Target: PadR family transcriptional regulator, from Candidatus Bathyarchaeota archaeon

Target sequence: MNLKEMTQDSKAANSGLSIDAIENRIVKEFLDIIILLELKDKGELSGYDIAVLQHKKFNFSLSPGTVYATLYAMERRGLIEGHNDTKKTVFHLTEKGGASLENLKRIAPELIDFTKCLFPV

Starting design, a minibinder: MSARERRREAILKQKKEYFEESDREMEEFIEEAGGDPKRQRRIRRFFEDFRRQAEKLFEKLLEED

The two are predicted to dock like this:
């Protein structure tokens, strides 16, 4: 595991506009969508599995509280359901969660085009 | 201080900070549960599962030292 270096002292590096900072914001803001995608691909995942996958994919560490809050909110929305596997809680998509993901896939090209409009380059 | 010692000290610091933050977050959610014992048990199980797996990872990282 390559945990983020804690010795970074520059406020310019943590301005919120570096590529790393912007990627962090995107991952956190879209974590529910990311979890839907991972669950569709993998079937069932624990909270720890989700954190490991995000660290591997984005080189970004999620706190247990961030993962819990997102999963709990998604359960309240009816998108996922948790159950106990032997020694840990795992989550899977509900029918509503699957349908929500299919809707997101349908609109994804428009979302991609929207992001291009944000950066007139 | 050697690069090996610096790496080991960084890992131990990250471990301490990780578990301190995890404990604080858990207690905040327990408080938000408003005394509901079923919800509190679920919160504790989630964070305990996380802690157990994270401890194994930190042990592995320290052994590679």
């Amino acid at each position: 595991m390559n945990l983020k270096e804690m010795t970074q002292d520059s406020k310019a590096a943590n301005s919120g506009l570096s590529i790393d900072a912007i990627e962090n914001r995107i991952v956190k803001e879209f974590l529910d969508i990311i979890i839907l995608l991972e669950l569709k691909d993998k079937g069932e995942l624990s909270g720890y599995d989700i954190a490991v996958l995000q660290h591997k994919k984005f080189n970004f560490s999620l706190s247990p509280g961030t993962v819990y809050a997102t999963l709990y909110a998604m359960e309240r929305r009816g998108l996922i359901e948790g159950h106990n596997d032997t020694k840990k809680t795992v989550f899977h998509l509900t029918e509503k969660g699957g349908a929500s993901l299919e809707n997101l896939k349908r609109i994804a090209p428009e979302l991609i085009d929207f992001t291009k409009c944000l950066f007139p380059v | 201080m050697s690069a090996r010692e610096r790496r080991r000290e960084a890992i131990l610091k990250q471990k301490k900070e990780y578990f301190e933050e995890s404990d604080r977050e858990m207690e905040e959610f327990i408080e938000e549960a408003g005394g509901d014992p079923k919800r509190q048990r679920r919160i504790r199980r989630f964070f305990e599962d996380f802690r157990r797996q994270a401890e194994k990872l930190f042990e592995k990282l320290l052994e590679e030292d």

Every structure and binding effect described here is a computed prediction; nothing has been measured.

## Trial 1: positions 43 and 58

Q: The starting design serves as the first baseline. In its second helix, Ile43 packs on the target's Tyr68 and Phe58 on the target's Leu3. What happens with I43Q + F58L?

A: The variant is expected to be a much weaker binder, so the baseline stays. The model gives no pose that can be trusted, so its contacts can't explain the drop. Swapping a greasy side chain for a polar amide beside Tyr68 is one plausible cause.

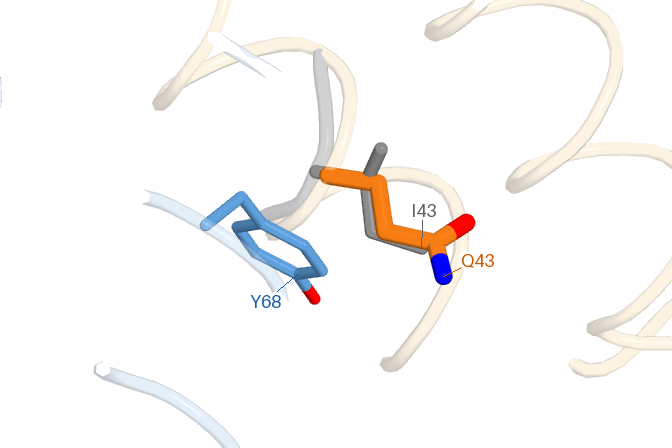
Close-up of I43Q near the target's Tyr68, with the old side chain in gray, the new one in orange and target residues in blue. Here and below, any dashes link polar atoms that lie close in one sampled model; the description keeps to bonds found in a majority of the models.

## Trial 2: positions 25 and 42

Q: In helix 1, Glu25 hydrogen-bonds to the target's Ser63 and to the backbone of Gly65, and packs on that glycine. In helix 2, Arg42 forms a salt bridge with the target's Glu75. How does E25D + R42H fare?

A: Predicted affinity is far lower, and neither substitution is kept. Asp25 still packs on Gly65 but loses both hydrogen bonds, while His42 holds no steady contact. Asp has the same charge as Glu but is shorter, which may cost it the reach. The pair can't be separated.

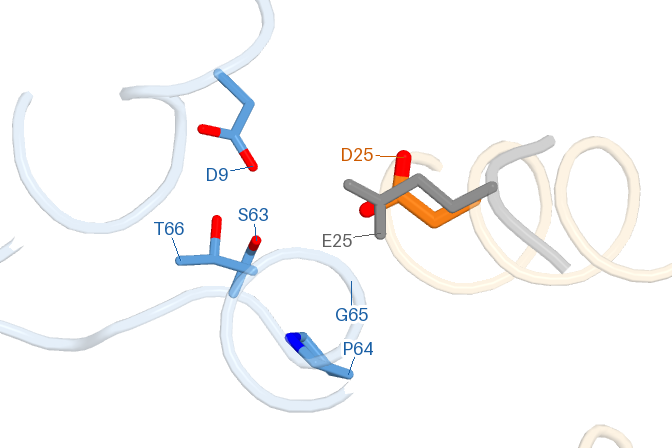
Close-up of E25D, with the target's Asp9, Ser63, Pro64, Gly65 and Thr66.

## Trial 3: positions 25 and 29

Q: Glu25 has the contacts just described, and Phe29, also in helix 1, packs on the target's Gly65, Tyr68 and Ala69. What does E25Q + F29L do?

A: It is inferior by the score, and the baseline is unchanged. Gln25 keeps all of the glutamate's contacts. Leu29 keeps only Tyr68, and the binder's Phe47 lets go of Tyr68 too. Leucine is smaller than phenylalanine and has no ring, which probably contributes, though the lost charge at 25 may matter as well.

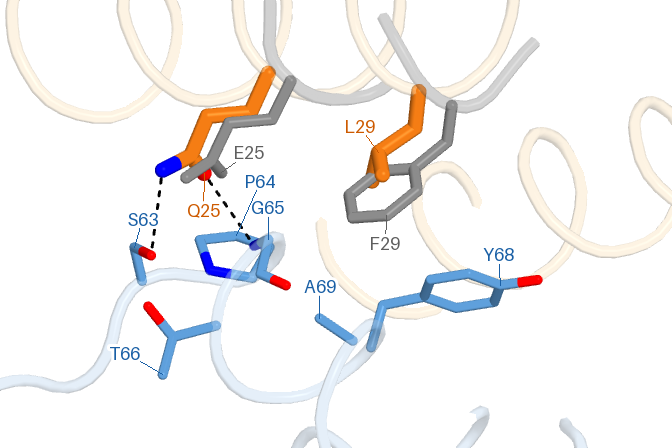
Close-up of E25Q and F29L, with the target's Ser63, Pro64, Gly65, Thr66, Tyr68 and Ala69.

## Trial 4: positions 21 and 53

Q: Glu21 in helix 1 only grazes the target's Ser63, and Gln53 in helix 2 packs on the target's Tyr48. What follows from E21Q + Q53G?

A: The variant is superior by the score, and both substitutions join the baseline. Gln21 touches Ser63 as lightly as before. Gly53 now makes a backbone hydrogen bond to Tyr48, and the binder's Asp49 gains one to the target's Ser46. Having no side chain, glycine may leave room for that backbone contact.

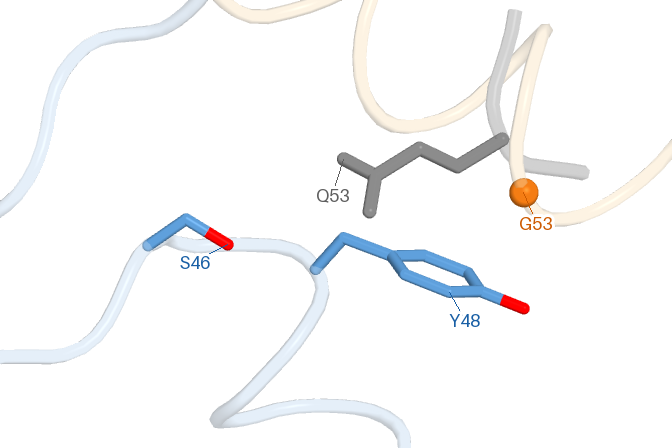
Close-up of Q53G, with the target's Ser46 and Tyr48.

## Trial 5: positions 14 and 25

Q: Gln14 in helix 1 lightly touches the target's Glu5 and Thr7, and Glu25 keeps its hydrogen bonds to Ser63 and the Gly65 backbone. What does Q14M + E25W bring?

A: The modelled interaction gets much weaker, so the baseline holds. Met14 has no lasting contact, and Trp25 packs on Gly65 without either hydrogen bond. The binder's Phe47 also leaves Gly65. A large, mostly nonpolar ring is likely a poor stand-in for a carboxylate here, though Q14M could share the blame.

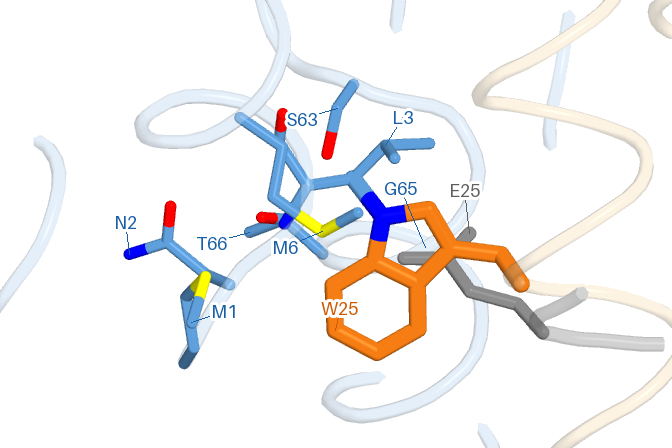
Close-up of E25W, with the target's Met1, Asn2, Leu3, Met6, Ser63, Gly65 and Thr66.

## Trial 6: positions 43, 58 and 61

Q: Ile43 packs on the target's Tyr68, while Phe58 and Leu61, late in helix 2, have no steady contact in the current baseline. Does I43L + F58W + L61K change much?

A: It is predicted to be harmful, and none of it is carried forward. Leu43 still packs on Tyr68, and positions 58 and 61 still touch nothing steadily. The pose shifts, though: Gly53 loses its backbone hydrogen bond to Tyr48, and Phe50 stops packing on that tyrosine. The contacts don't show which substitution is responsible.

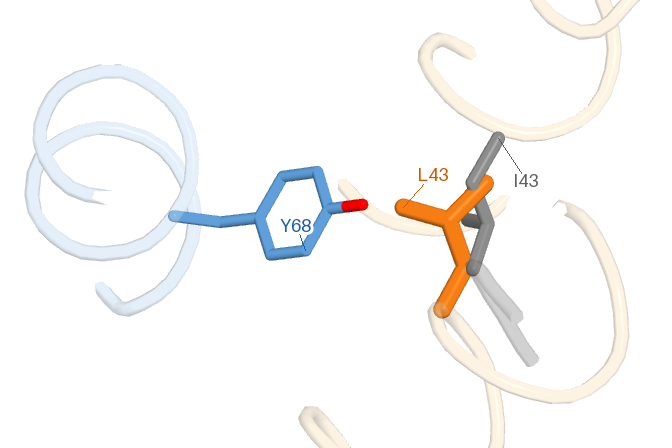
Close-up of I43L beside the target's Tyr68.

## Trial 7: positions 39, 46 and 57

Q: All three residues lie in helix 2. Arg39 brushes the target's Tyr72, Phe46 packs on Gly47, Val67, Tyr68 and Leu71, and Leu57 grazes Tyr48. What does R39Q + F46W + L57V do?

A: The variant is expected to be a stronger binder, and all three substitutions enter the baseline. Gln39 still only brushes Tyr72, Trp46 packs on the same four residues, and Val57 now packs on the target's Val52 and His55. In the shifted pose, Tyr18 gains a hydrogen bond to the Leu62 backbone. Tryptophan's larger aromatic surface may suit this mostly nonpolar patch, but the trial doesn't isolate it.

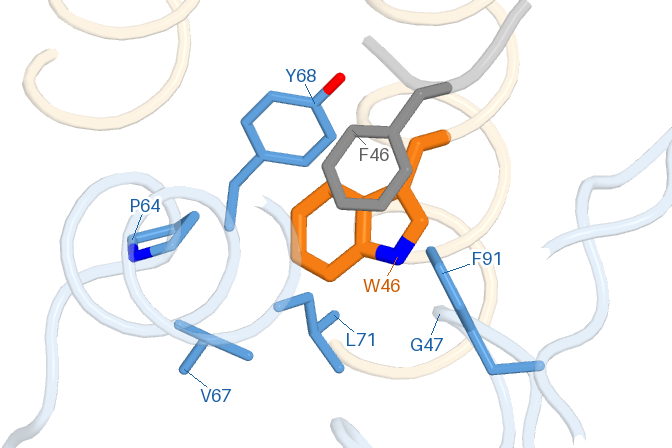
Close-up of F46W, with the target's Gly47, Pro64, Val67, Tyr68, Leu71 and Phe91.

## Trial 8: positions 18, 32 and 46

Q: In helix 1, Tyr18 packs on the target's Pro64 and hydrogen-bonds to the Leu62 backbone, while Glu32 touches nothing steadily. Trp46 packs on Gly47, Val67, Tyr68 and Leu71. What about Y18F + E32D + W46D?

A: By the score the variant is about level with the baseline, which stays as it is. Phe18 keeps Pro64 but loses the hydrogen bond, and Asp32 remains without contact. Asp46 keeps Tyr68 and hydrogen-bonds to the target's Tyr72 and Thr89. These new polar contacts may offset the lost aromatic packing.

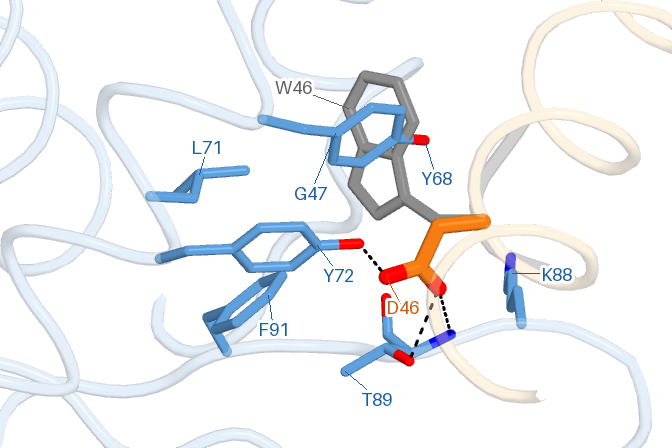
Close-up of W46D, with the target's Gly47, Tyr68, Leu71, Tyr72, Lys88, Thr89 and Phe91.

## Trial 9: positions 32 and 47

Q: Glu32 still has no steady contact, whereas Phe47 in helix 2 packs on the target's Pro64, Gly65 and Tyr68. What is the effect of E32I + F47Q?

A: Predicted affinity falls a long way, and the baseline remains. Gln47 holds only Tyr68, Ile32 touches nothing, and the pose shifts, with Tyr18 losing its hydrogen bond to the Leu62 backbone. A polar amide probably can't replace the ring's nonpolar packing.

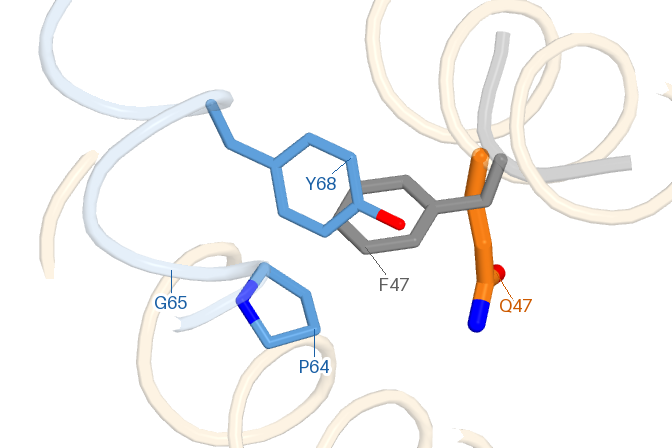
Close-up of F47Q, with the target's Pro64, Gly65 and Tyr68.

## Trial 10: positions 53 and 57

Q: Gly53 lightly touches the target's Tyr48, Ala51 and Val52, and Val57 packs on Val52 and His55. How does G53A + V57R do?

A: It is far inferior by the score, and both substitutions are dropped. Ala53 packs on Tyr48, and Arg57 moves to the target's Met1 and Met6. The pose shifts, and helix 1 loses contacts through Tyr18, Gln21 and Ser22. Two methionines offer arginine's charge no partner, which may be part of the cost.

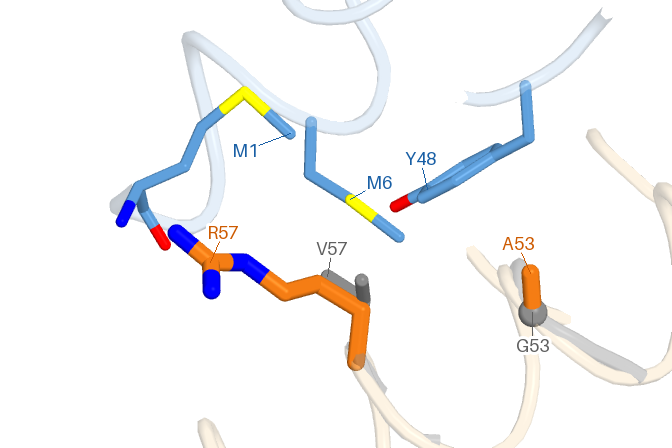
Close-up of V57R and G53A, the old binder laid onto the new pose, with the target's Met1, Met6 and Tyr48.

## Trial 11: positions 49 and 56

Q: In helix 2, Asp49 hydrogen-bonds to the target's Ser46 and to the backbone of Gly47 and Tyr48, and packs on Gly47, Tyr48 and Lys88. Lys56 grazes Tyr48. What does D49K + K56V produce?

A: The variant is expected to be a much weaker binder, so the baseline stands. Lys49 turns to the target's Asn84 and the Asp85 backbone, and packs on Lys87 and Lys88. Val56 makes no steady contact. Placing a positive charge beside two lysines is likely unfavorable.

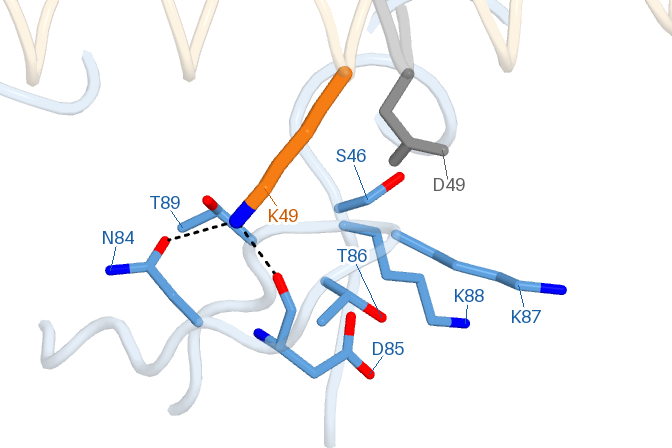
Close-up of D49K, with the target's Ser46, Asn84, Asp85, Thr86, Lys87, Lys88 and Thr89.

## Trial 12: positions 45 and 54

Q: Arg45 in helix 2 packs on the target's Lys87 and Lys88, and Ala54, further along, barely meets Ala51. What comes of R45V + A54Q?

A: The modelled interaction gets stronger, and both substitutions are carried forward. Val45 packs on Thr86 as well as the two lysines, and the binder's Gln54 hydrogen-bonds to the target's Ser61. Taking a positive charge away from two lysines may help, though the new hydrogen bond arrives at the same time.

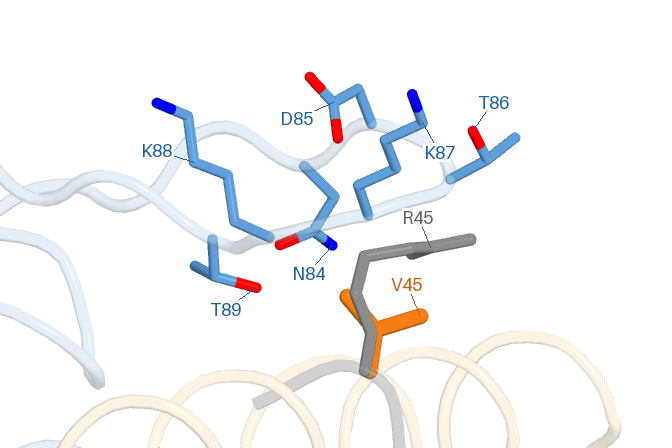
Close-up of R45V, with the target's Asn84, Asp85, Thr86, Lys87, Lys88 and Thr89.

## Trial 13: positions 43 and 57

Q: Ile43 packs on the target's Tyr68, and Val57 now packs on His55 alone. What does I43V + V57E do?

A: It is predicted to be very harmful, and the baseline is untouched. Val43 keeps Tyr68, but Glu57 only skims Tyr48, and Tyr18 loses both Ser61 and its hydrogen bond to the Leu62 backbone. A charged side chain probably fits poorly where valine made nonpolar contact.

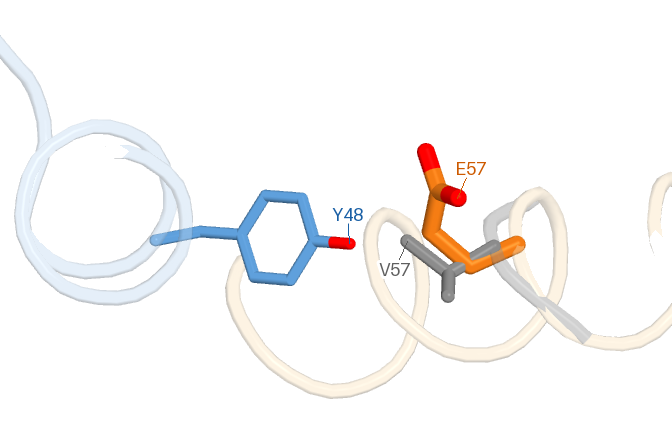
Close-up of V57E, the old binder laid onto the new pose, with the target's Tyr48.

## Trial 14: positions 25, 42 and 49

Q: Glu25 hydrogen-bonds to Ser63 and the Gly65 backbone, Arg42 pairs with Glu75 and packs on Asn84, and Asp49 hydrogen-bonds to Ser46 and the backbone of Gly47 and Tyr48. What if all three change, as E25S + R42N + D49M?

A: Predicted affinity is far lower, and nothing is kept. Ser25 just touches Gly65, Asn42 keeps Asn84 without the salt bridge, and Met49 has only a backbone-to-backbone hydrogen bond with Tyr48 beside its packing. Three charged side chains give way to uncharged ones, which likely explains the lost polar contacts, but not each one's share.

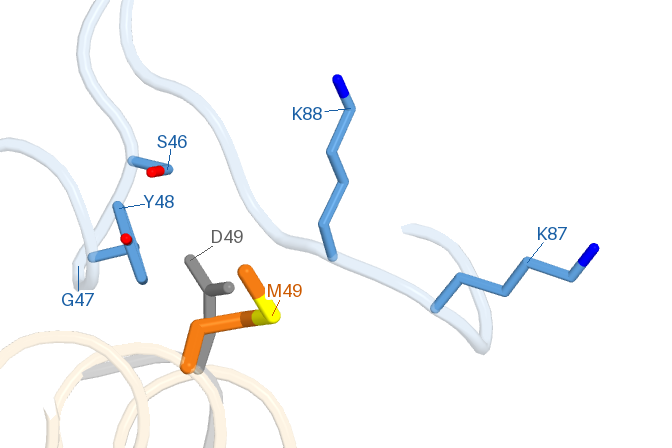
Close-up of D49M, with the target's Ser46, Gly47, Tyr48, Lys87 and Lys88.

## Trial 15: positions 13, 18 and 39

Q: Lys13 in helix 1 has no steady contact. Tyr18 packs on the target's Ser61 and Pro64 and hydrogen-bonds to the Leu62 backbone, and Gln39 lightly touches Tyr68 and Tyr72. How does K13R + Y18M + Q39E compare?

A: The variant is expected to be a weaker binder, and the baseline stays. Arg13 still touches nothing, Met18 only grazes Ser61 and Pro64, and Glu39 grazes Tyr72. The binder's Gln54 also loses its hydrogen bond to Ser61. Methionine has neither tyrosine's ring nor its hydroxyl, a likely part of the loss.

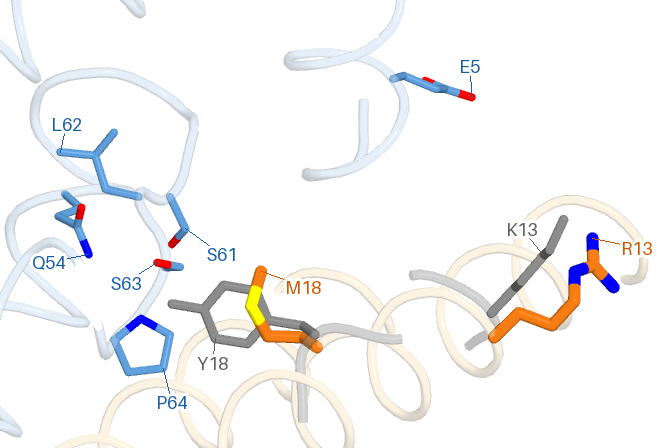
Close-up of Y18M and K13R, with the target's Glu5, Gln54, Ser61, Leu62, Ser63 and Pro64.

## Trial 16: positions 18 and 43

Q: Tyr18 and Ile43 hold the contacts already described, with Ser61, Leu62 and Pro64 for the first and Tyr68 for the second. Where does Y18H + I43L lead?

A: It is inferior by the score, so neither substitution is adopted. Leu43 still packs on Tyr68, but His18 only grazes Leu62 and Pro64. Histidine's smaller, more polar ring may pack less well there, though I43L can't be cleared.

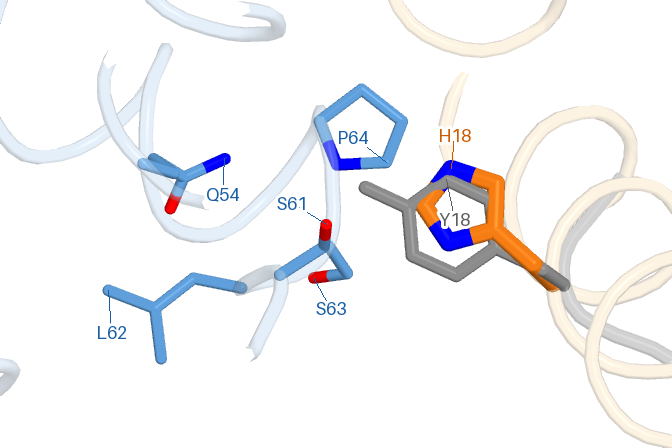
Close-up of Y18H, with the target's Gln54, Ser61, Leu62, Ser63 and Pro64.

## Trial 17: positions 14 and 46

Q: Gln14 now packs on the target's Met1 and Leu3 and hydrogen-bonds to the Asn2 backbone. Trp46 packs on Gly47, Pro64, Val67, Tyr68 and Leu71. What does Q14A + W46F cost or gain?

A: The modelled interaction gets much weaker, and the baseline holds. Ala14 makes no steady contact, and Phe46 keeps everything except Pro64. Tyr18 also loses Ser61 and the Leu62 backbone. Alanine is too small to replace glutamine's contacts, and phenylalanine offers less surface than tryptophan; either could contribute.

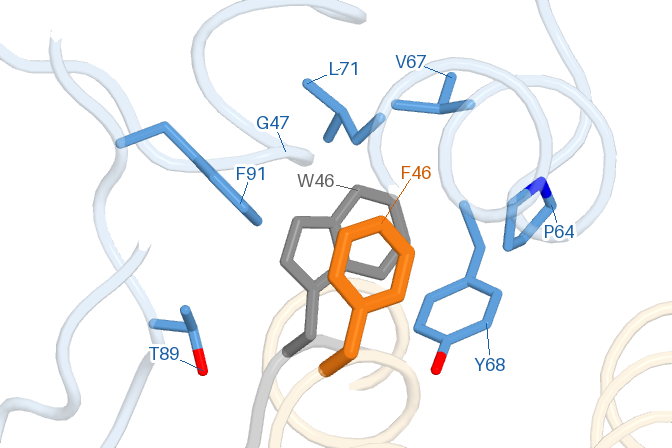
Close-up of W46F, with the target's Gly47, Pro64, Val67, Tyr68, Leu71, Thr89 and Phe91.

## Trial 18: positions 25 and 57

Q: Glu25 keeps its hydrogen bonds to Ser63 and the Gly65 backbone, and Val57 packs on His55. What does E25L + V57M do?

A: It is predicted to be very harmful, and the baseline doesn't move. No reliable pose emerges, so there are no new contacts to read. Leucine can't form the hydrogen bonds that glutamate's side chain makes, which may matter most, but V57M remains a possible cause.

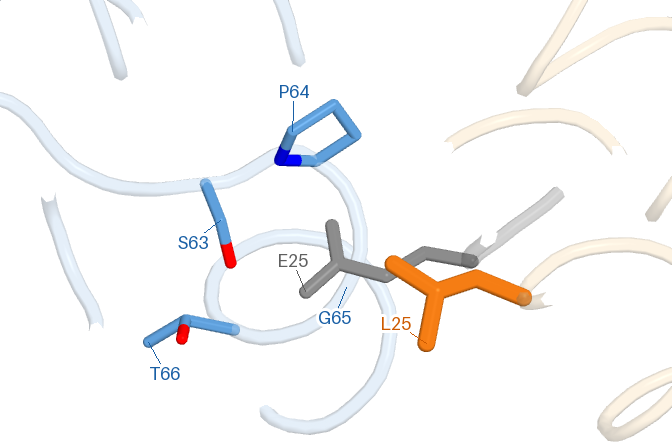
Close-up of E25L, with the target's Ser63, Pro64, Gly65 and Thr66.

## Trial 19: positions 45 and 50

Q: Val45 packs on the target's Thr86, Lys87 and Lys88. Phe50, in the middle of helix 2, packs on Gly47, Ile50, Ala51, Pro64 and Val67. Does V45L + F50Y shift the balance?

A: Taken together, the substitutions are predicted to be harmless, and the baseline is kept. Leu45 exchanges Thr86 for Asn84. Tyr50 keeps all five packing contacts and adds a hydrogen bond to the target's Gln54. Both replacements resemble the originals, which fits the small effect.

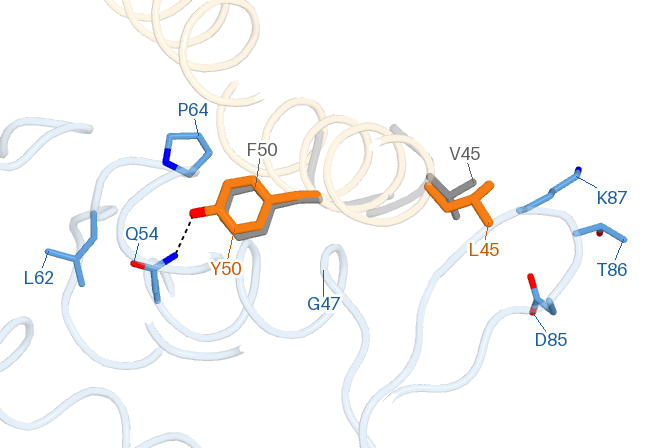
Close-up of F50Y and V45L, with the target's Gly47, Gln54, Leu62, Pro64, Asp85, Thr86 and Lys87.

## The final design

The best design is the baseline set in trial 12. It carries E21Q + Q53G + R39Q + F46W + L57V + R45V + A54Q and is expected to be a far stronger binder than the starting design.

Final design: MSARERRREAILKQKKEYFEQSDREMEEFIEEAGGDPKQQRRIRVWFEDFRRGQEKVFEKLLEED

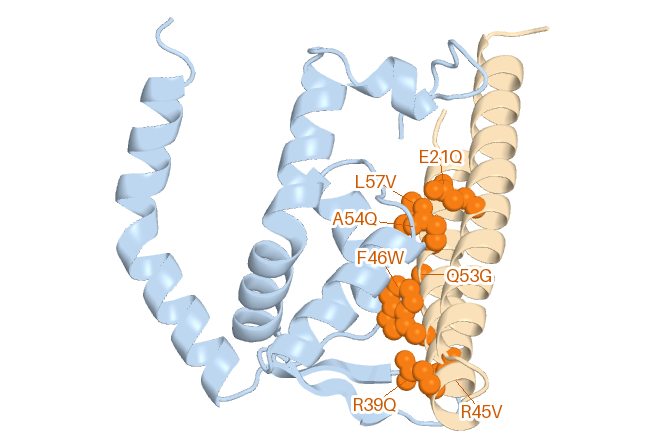
The whole final complex, with the target in pale blue, the binder in pale orange and the side chains that differ from the start as orange spheres.

## What this target wants from a binder

The predictions favor two helices that combine a nonpolar core with a few well-placed polar contacts. Most substitutions were tried together, so these lessons are tentative.

At position 25, keep glutamate for Ser63 and the Gly65 backbone: Asp, Gln, Trp, Ser and Leu all appear in weaker variants. Aspartate at 49 and arginine at 42 also look worth keeping, the first near Ser46 and Tyr48, the second facing Glu75.

Around Pro64 and Tyr68, the predictions favor aromatic side chains at 29, 47 and 50, with Phe or Tyr both acceptable at 50. Position 18 suits tyrosine; Met and His accompany losses, while Phe appears in a variant that breaks even. Tryptophan serves well at 46, though aspartate there also belongs to a break-even variant. Isoleucine at 43 is the safe choice, although Leu and Val keep its contact and their losses remain unexplained.

Near Lys87 and Lys88, a small nonpolar residue at 45 is favored, and added positive charge is best avoided. Glycine at 53, glutamine at 14 and 54, and valine at 57 complete the pattern. At 57, Arg, Glu and Met all come with large predicted losses.